Engineer: How does a small protein grip a site that is part strand and part helix? The strand offers backbone hydrogen bonds, while the helix presents a mixture of polar and nonpolar side chains. The target is the large ribosomal subunit protein uL22 from Calditrichota.

Target sequence: MMEAKARSMYVRMSPHKARRVLELVKGRTVKDALNILHFTRKNAAKPIYKTIHAAFSNLSNIDENERFDMEDVVVKNVYVDGGPIIKRFRPMSMGRAGQIRKRTSHITVIVEHIS

Starting minibinder: GELVWEGAIRDDDGNRFLMRATYRDRTFRLRAEDERTGQIHELEFRAPSPGVDVAATRFRMIKNFVRIVYDIEIESDDPNDLEGLGFRPVRARN

In silico complex, binder last:
Amino acid sequence: MMEAKARSMYVRMSPHKARRVLELVKGRTVKDALNILHFTRKNAAKPIYKTIHAAFSNLSNIDENERFDMEDVVVKNVYVDGGPIIKRFRPMSMGRAGQIRKRTSHITVIVEHIS
Amino acid sequence: GELVWEGAIRDDDGNRFLMRATYRDRTFRLRAEDERTGQIHELEFRAPSPGVDVAATRFRMIKNFVRIVYDIEIESDDPNDLEGLGFRPVRARN
Repeated sequence: MMEAKARSMYVRMSPHKARRVLELVKGRTVKDALNILHFTRKNAAKPIYKTIHAAFSNLSNIDENERFDMEDVVVKNVYVDGGPIIKRFRPMSMGRAGQIRKRTSHITVIVEHIS
Repeated sequence: GELVWEGAIRDDDGNRFLMRATYRDRTFRLRAEDERTGQIHELEFRAPSPGVDVAATRFRMIKNFVRIVYDIEIESDDPNDLEGLGFRPVRARN
């Protein structure tokens, strides 16, 4: 059993939005997951796509003579941790406390070759 | 020592990516930071055996990662050229 991990951190996306997209791909093959994300029109799809693709490529780093088909590798686990909140503070027109809070996410992907 | 390598790579648009590759406890790790946005990527995988070719594996990890995540193609296929690409071995600090 071979597995590999990739993370994308400080992604400018709320964890709730990221988790909804991750539900589409958890447990799928890498081939299916990347296809689903390629045609998904949500902002979270691109960072998750890149993270899955990077995790998959790590399997090929181990042995120059071993090639893995994306159909034989599964998204074993994928999850989101909340990152720091980015605060923007500007006067919004009077004392209306102009805090704009933007959440960030840390996305973790683990892929596993099924043999 | 050779267990930690640091470097920077630029894309065609002038974006700079700071990178640190480590091998410790049979585990390869790469940390990459987009200097402009602060976004960070990390990779991790275990070596299948203690006899793995560490230099070759580190090179493939870096080359594949920058191609996939940053759309950068490293010209070399020779792992010994990593220093010529701007990476340097560094020692861990106490």

Analyst: The binder's fourth strand pairs with the target's strand at Lys5, Arg7 and Met9, and its first helix lies against the target's helix from Lys50 to Ile62. All structures and changes in binding here are computed predictions, unconfirmed by measurement. Each variant is compared with the reference, the best design so far.

Engineer: What does L43F do on the binder's fourth strand?

Analyst: Predicted affinity falls. Leu43 sits between the target's strand and helix, touching Ala6 and Asn58. Phenylalanine keeps Ala6 but trades Asn58 for Ala54, so the rigid ring may fit this space less well. Leucine stays.

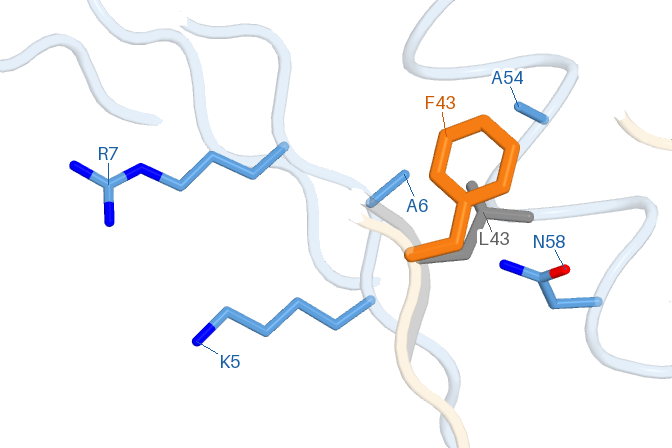
L43F near target Ala6, Ala54 and Asn58, with the old side chain gray, the new one orange and target residues blue. In every panel, a dashed line is a polar contact in that particular model; the description keeps to bonds found in a majority of the models.

Engineer: And E42M on that strand, with R60Q in the binder's helix?

Analyst: Predicted affinity decreases sharply, and the binder cannot be placed reliably. In the reference, Glu42 forms a salt bridge with target Arg7, while Arg60 hydrogen-bonds to the backbone of target Asn61 and touches Glu64. Both charges disappear together, so their costs cannot be separated.

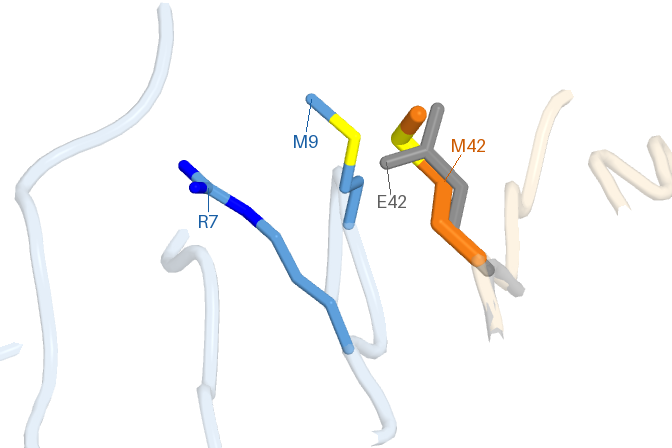
E42M beside target Arg7 and Met9.

Engineer: What about the neighboring replacements L43A and E44D?

Analyst: That variant scores below the reference, with no dependable bound arrangement. Leu43 normally contacts target Ala6 and Asn58, and Glu44 lies against target Lys5. Both side chains become shorter, which could thin the packing on either face of the strand.

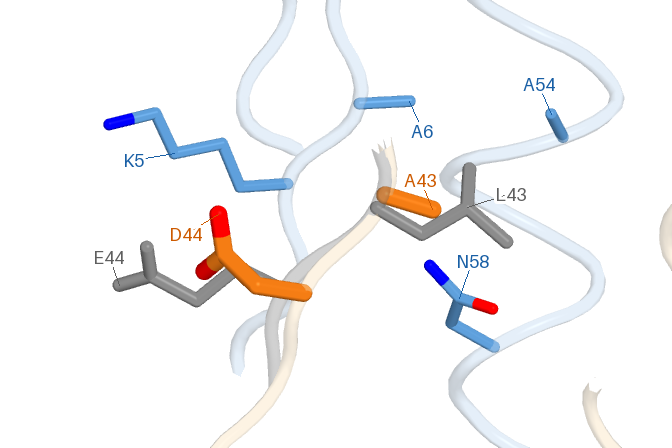
L43A and E44D with target Lys5, Ala6, Ala54 and Asn58.

Engineer: How does E42K fare alone?

Analyst: The predicted effect is strongly negative. Lysine puts a positive charge where glutamate pairs with target Arg7 and rests on Met9. Repulsion from the arginine is a plausible cause, although the variant's placement is too uncertain to show it.

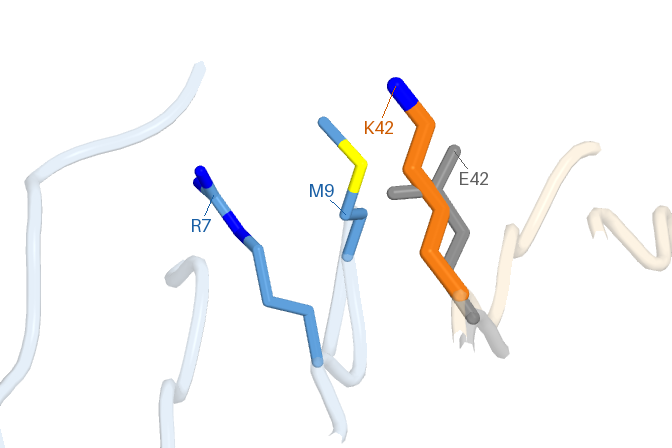
E42K with target Arg7 and Met9.

Engineer: What happens with V69F in the binder's helix?

Analyst: Predicted affinity rises. Val69 meets the target through a backbone hydrogen bond to Lys50, whereas phenylalanine lies against target Lys50, Thr51 and Ala54. The larger side chain probably covers helix surface that valine cannot reach. This variant becomes the reference.

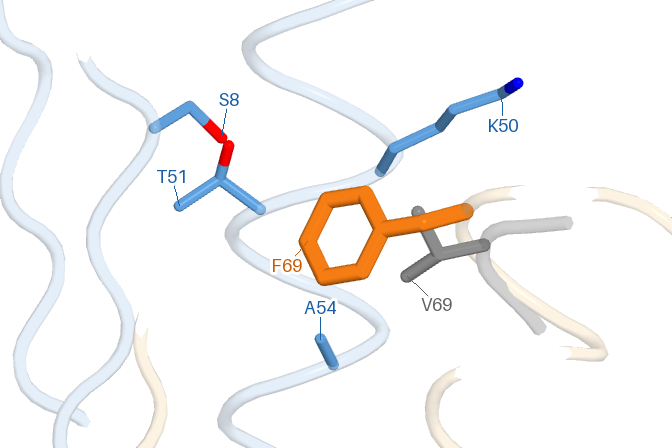
V69F near target Lys50, Thr51 and Ala54.

Engineer: Next is E33R on the binder's third strand, with T57V in its helix.

Analyst: The pair scores above the reference, and both are carried forward. Position 33 has no persistent target contact before or after. At 57, exchanging a hydroxyl for a methyl keeps target Asn61 and adds Ile62. That nonpolar match may help, but the charge reversal at 33 could also contribute.

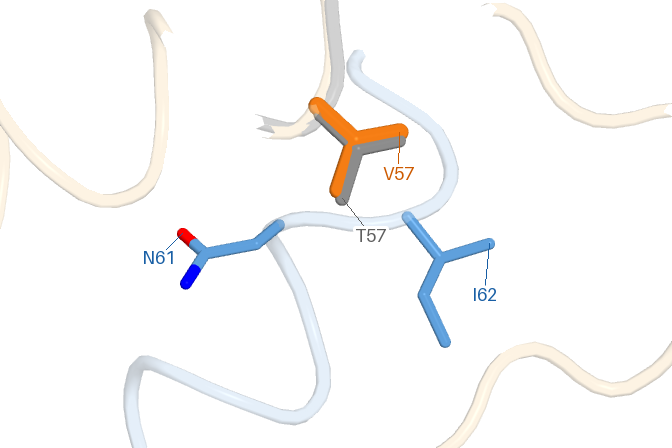
T57V beside target Asn61 and Ile62.

Engineer: From there, what do E42K and V57F do together?

Analyst: Predicted affinity falls steeply, leaving no trustworthy model of the complex. In this reference, Glu42 pairs its backbone with target Arg7 and touches Met9, while Val57 contacts target Asn61 and Ile62. The earlier result for E42K suggests it could account for the loss, so the ring's effect remains unknown.

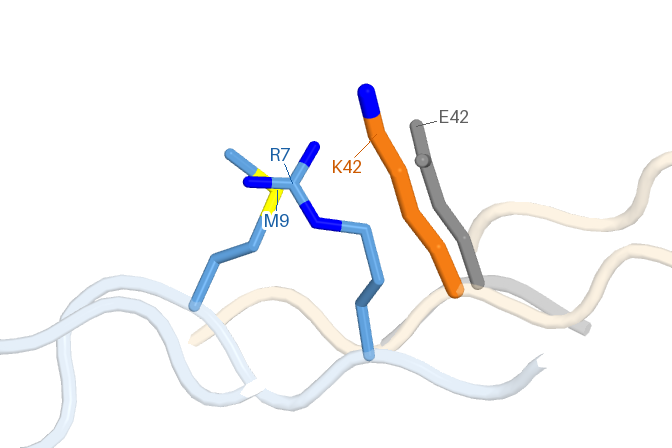
E42K alongside target Arg7 and Met9.

Engineer: And L43A combined with F69G?

Analyst: It scores far below the reference, and its binding position is unresolved. Alanine trims the side chain that reaches target Ala6 and Asn58, and glycine removes the ring lying on target Lys50 and Ala54. Lost packing is a likely cause, and glycine may also loosen the binder's helix.

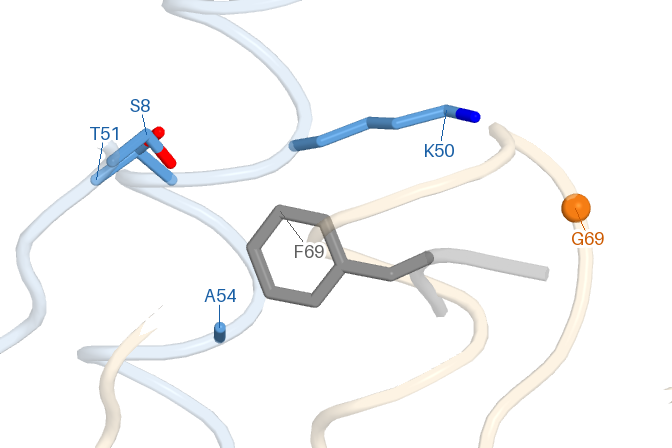
F69G, with the variant superimposed on the earlier design's pose, near target Lys50, Thr51 and Ala54.

Engineer: What about F45I, farther along the binder's fourth strand?

Analyst: Predicted affinity increases, and Ile45 joins the reference. It keeps phenylalanine's contacts with target Ala4, Asn58 and Ile62, gives up Asn61, and reaches Met2 and Leu59. Nearby, binder Phe28 now meets target Ile62, and the backbone of binder Glu44 hydrogen-bonds to target Asn58. The branched side chain seems to nest better between the target's strand and helix.

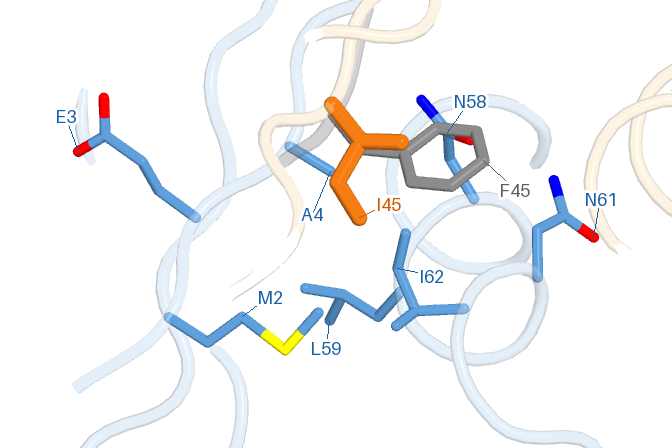
F45I among target Met2, Ala4, Asn58, Leu59 and Ile62.

Engineer: How does I40V on the same strand compare?

Analyst: Predicted affinity is essentially unchanged. Valine preserves the backbone hydrogen bond to target Met9 and the packing against Met9 and Tyr10, so isoleucine's extra carbon appears dispensable. The reference keeps Ile40.

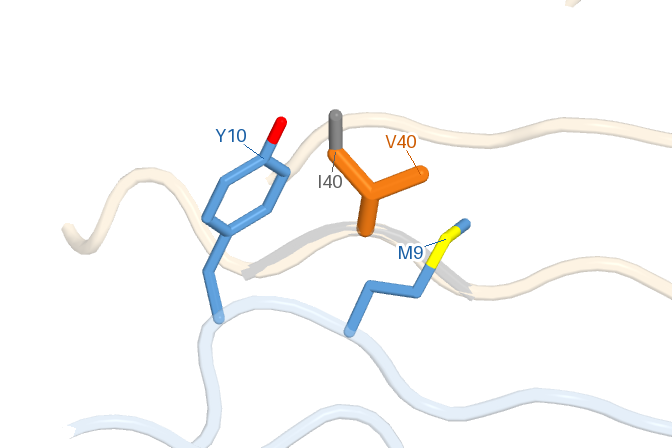
I40V beside target Met9 and Tyr10.

Engineer: What follows from H41V with L43K?

Analyst: Predicted affinity decreases greatly. Valine still touches target Ser8 but lacks histidine's hydrogen bond to it. Lysine retains target Ala6 and Asn58 but loses Ala54. Removing a polar partner while putting a charge into a packed position may be doubly costly.

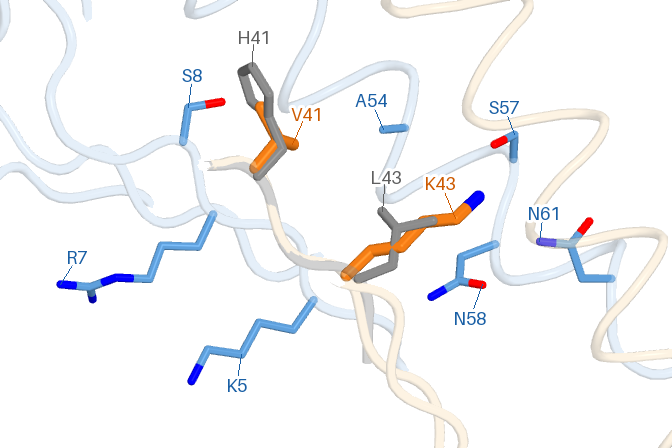
L43K and H41V near target Ser8, Ala54 and Asn58.

Engineer: And E44G, within the paired strand?

Analyst: It scores about level with the reference, so Glu44 remains. Glycine gives up the packing against target Lys5, yet the backbone hydrogen bonds to Lys5 and Asn58 persist. This position seems to contribute mainly through its backbone.

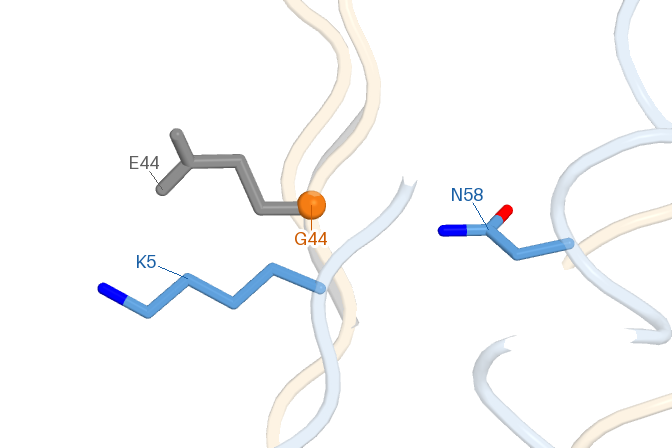
E44G with target Lys5 and Asn58.

Engineer: What does H41T do by itself?

Analyst: The predicted effect is negative. His41 rests against target Ser8 and hydrogen-bonds to it, while threonine only grazes Arg7 and Ser8. Threonine is polar too, but it is probably too short to fill histidine's place.

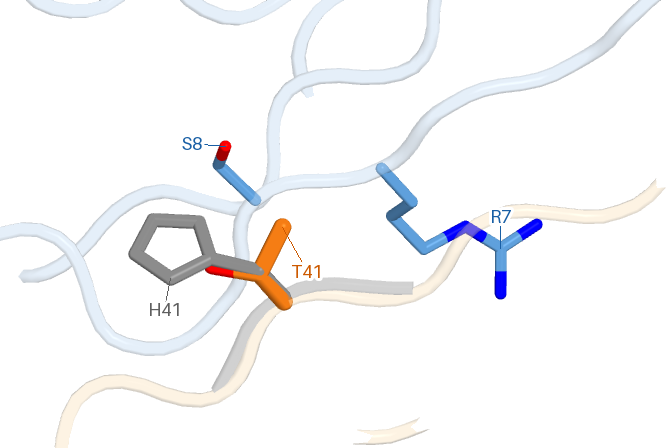
H41T beside target Arg7 and Ser8.

Engineer: And L43K by itself?

Analyst: Predicted affinity falls, though less than with H41V included, suggesting that replacement has its own cost. Lys43 touches target Ala54 and Asn58 and gains a hydrogen bond to Ser57, but loses Ala6. The new bond apparently cannot repay the altered packing and the cost of partly burying a charge.

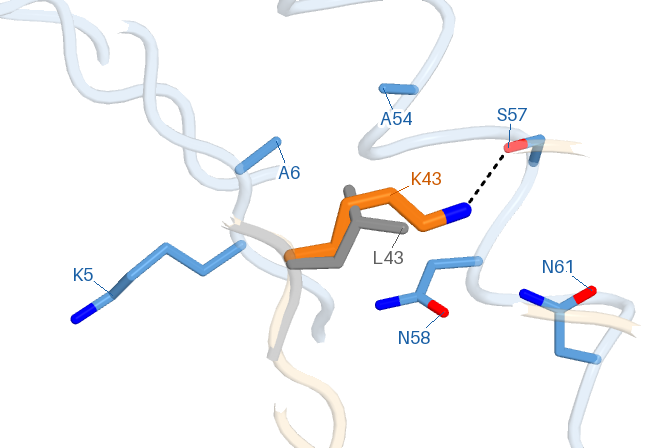
L43K among target Ala6, Ala54, Ser57 and Asn58.

Engineer: How about V52F in a binder loop, together with V57L?

Analyst: This variant scores far below the reference. Val52 brushes target Ile62, whereas Phe52 has no lasting target contact. Position 57 shifts from target Ile62 to Asn61, and binder Phe28 loses Ile62 as binder Pro48 gains it. The added bulk may disturb packing around Ile62, but neither replacement is isolated.

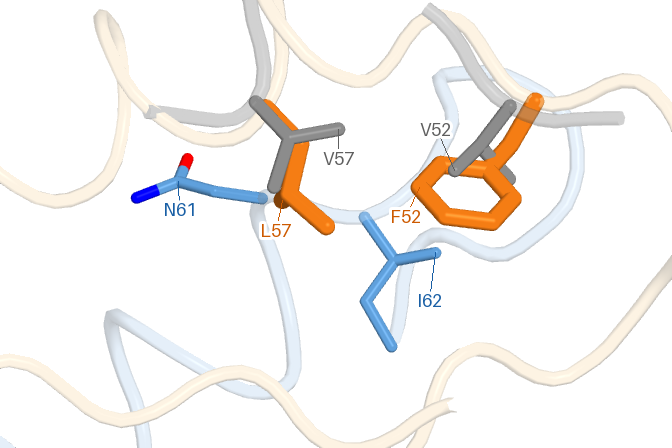
V57L and V52F with target Asn61 and Ile62.

Engineer: What is the result of I45V on the strand and I68Q in the helix?

Analyst: Predicted affinity decreases. Valine keeps target Ala4, Asn58 and Ile62 but no longer reaches Met2 or Leu59. Gln68 only skims the target's helix, where Ile68 sits against His53 and Ala54. Either loss of nonpolar packing could be responsible.

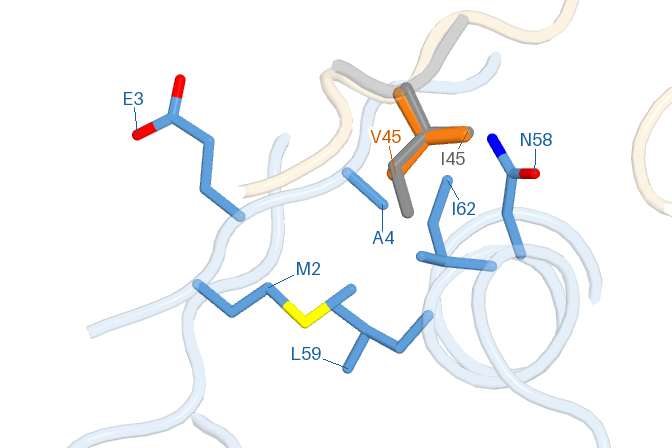
I45V near target Met2, Ala4, Leu59 and Ile62.

Engineer: And P48V in a loop, with N64D in the helix?

Analyst: The predicted effect is strongly negative. Val48 loses proline's light contact with target Ile62. Asp64 keeps the hydrogen bond to target Asn61 and adds one to Ser57, while binder Leu43 and Phe69 lose target Ala54 and Thr51, respectively. These contacts do not readily explain so large a fall. A looser loop or a partly buried charge might.

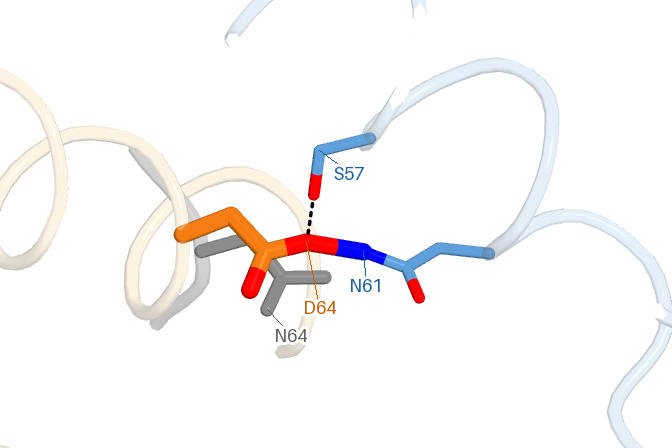
N64D beside target Ser57 and Asn61.

Engineer: What about V66A in the helix and E73P in a later loop?

Analyst: Predicted affinity rises, and both are kept. Neither position holds a stable target contact before or after, although binder Pro48 now settles against target Ile62 and binder Phe69 gains a backbone hydrogen bond to target Lys50. The effect may be indirect, through helix seating or loop stiffness, and cannot be assigned to either replacement.

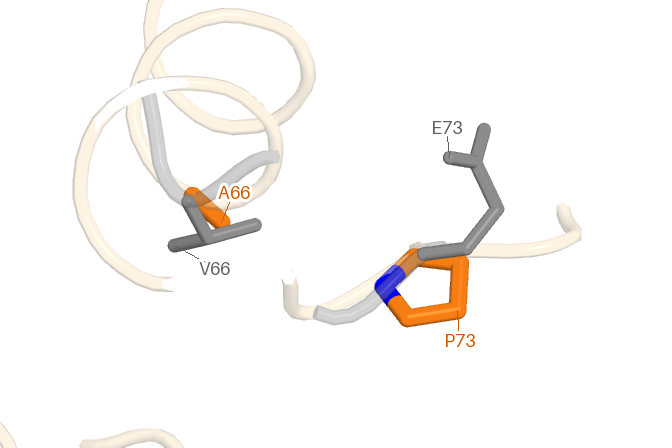
V66A and E73P, with no target residue near enough to be drawn.

Engineer: Which design comes out best overall?

Analyst: That last variant, which scores far above the start in the predictions. It carries E33R, F45I, T57V, V66A, V69F and E73P.

Final sequence: GELVWEGAIRDDDGNRFLMRATYRDRTFRLRARDERTGQIHELEIRAPSPGVDVAAVRFRMIKNFARIFYDIPIESDDPNDLEGLGFRPVRARN

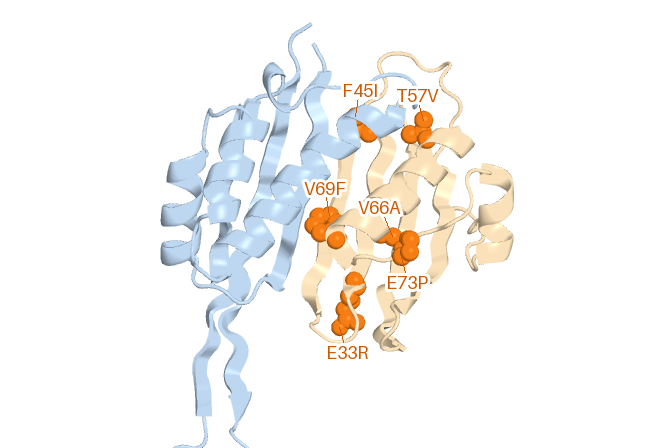
The final complex, with the target pale blue, the binder pale orange and side chains that differ from the start as orange spheres.

Engineer: So what does this target want from a binder?

Analyst: The predictions favor a strand that pairs through the backbone at binder positions 40, 42 and 44. Valine is tolerated at 40 and glycine at 44, but the side chains between them are more demanding: histidine at 41 beside target Ser8, glutamate at 42 opposite target Arg7, and leucine at 43 between the target's strand and helix.

Along the target's helix, they favor nonpolar side chains of suitable shape, most clearly isoleucine at binder position 45 and phenylalanine at 69. Binder Val57 and Ile68 add packing, and Arg60 and Asn64 supply hydrogen bonds to target Asn61, though these positions change only in paired replacements. The same caution applies to Arg33, Ala66 and Pro73, which lack steady target contacts.

The predictions disfavor lysine at 42, a ring or a positive charge at 43, and short branched residues at 41. Size is best judged position by position, since phenylalanine raises predicted affinity at 69 but scores below an aliphatic side chain at both 43 and 45.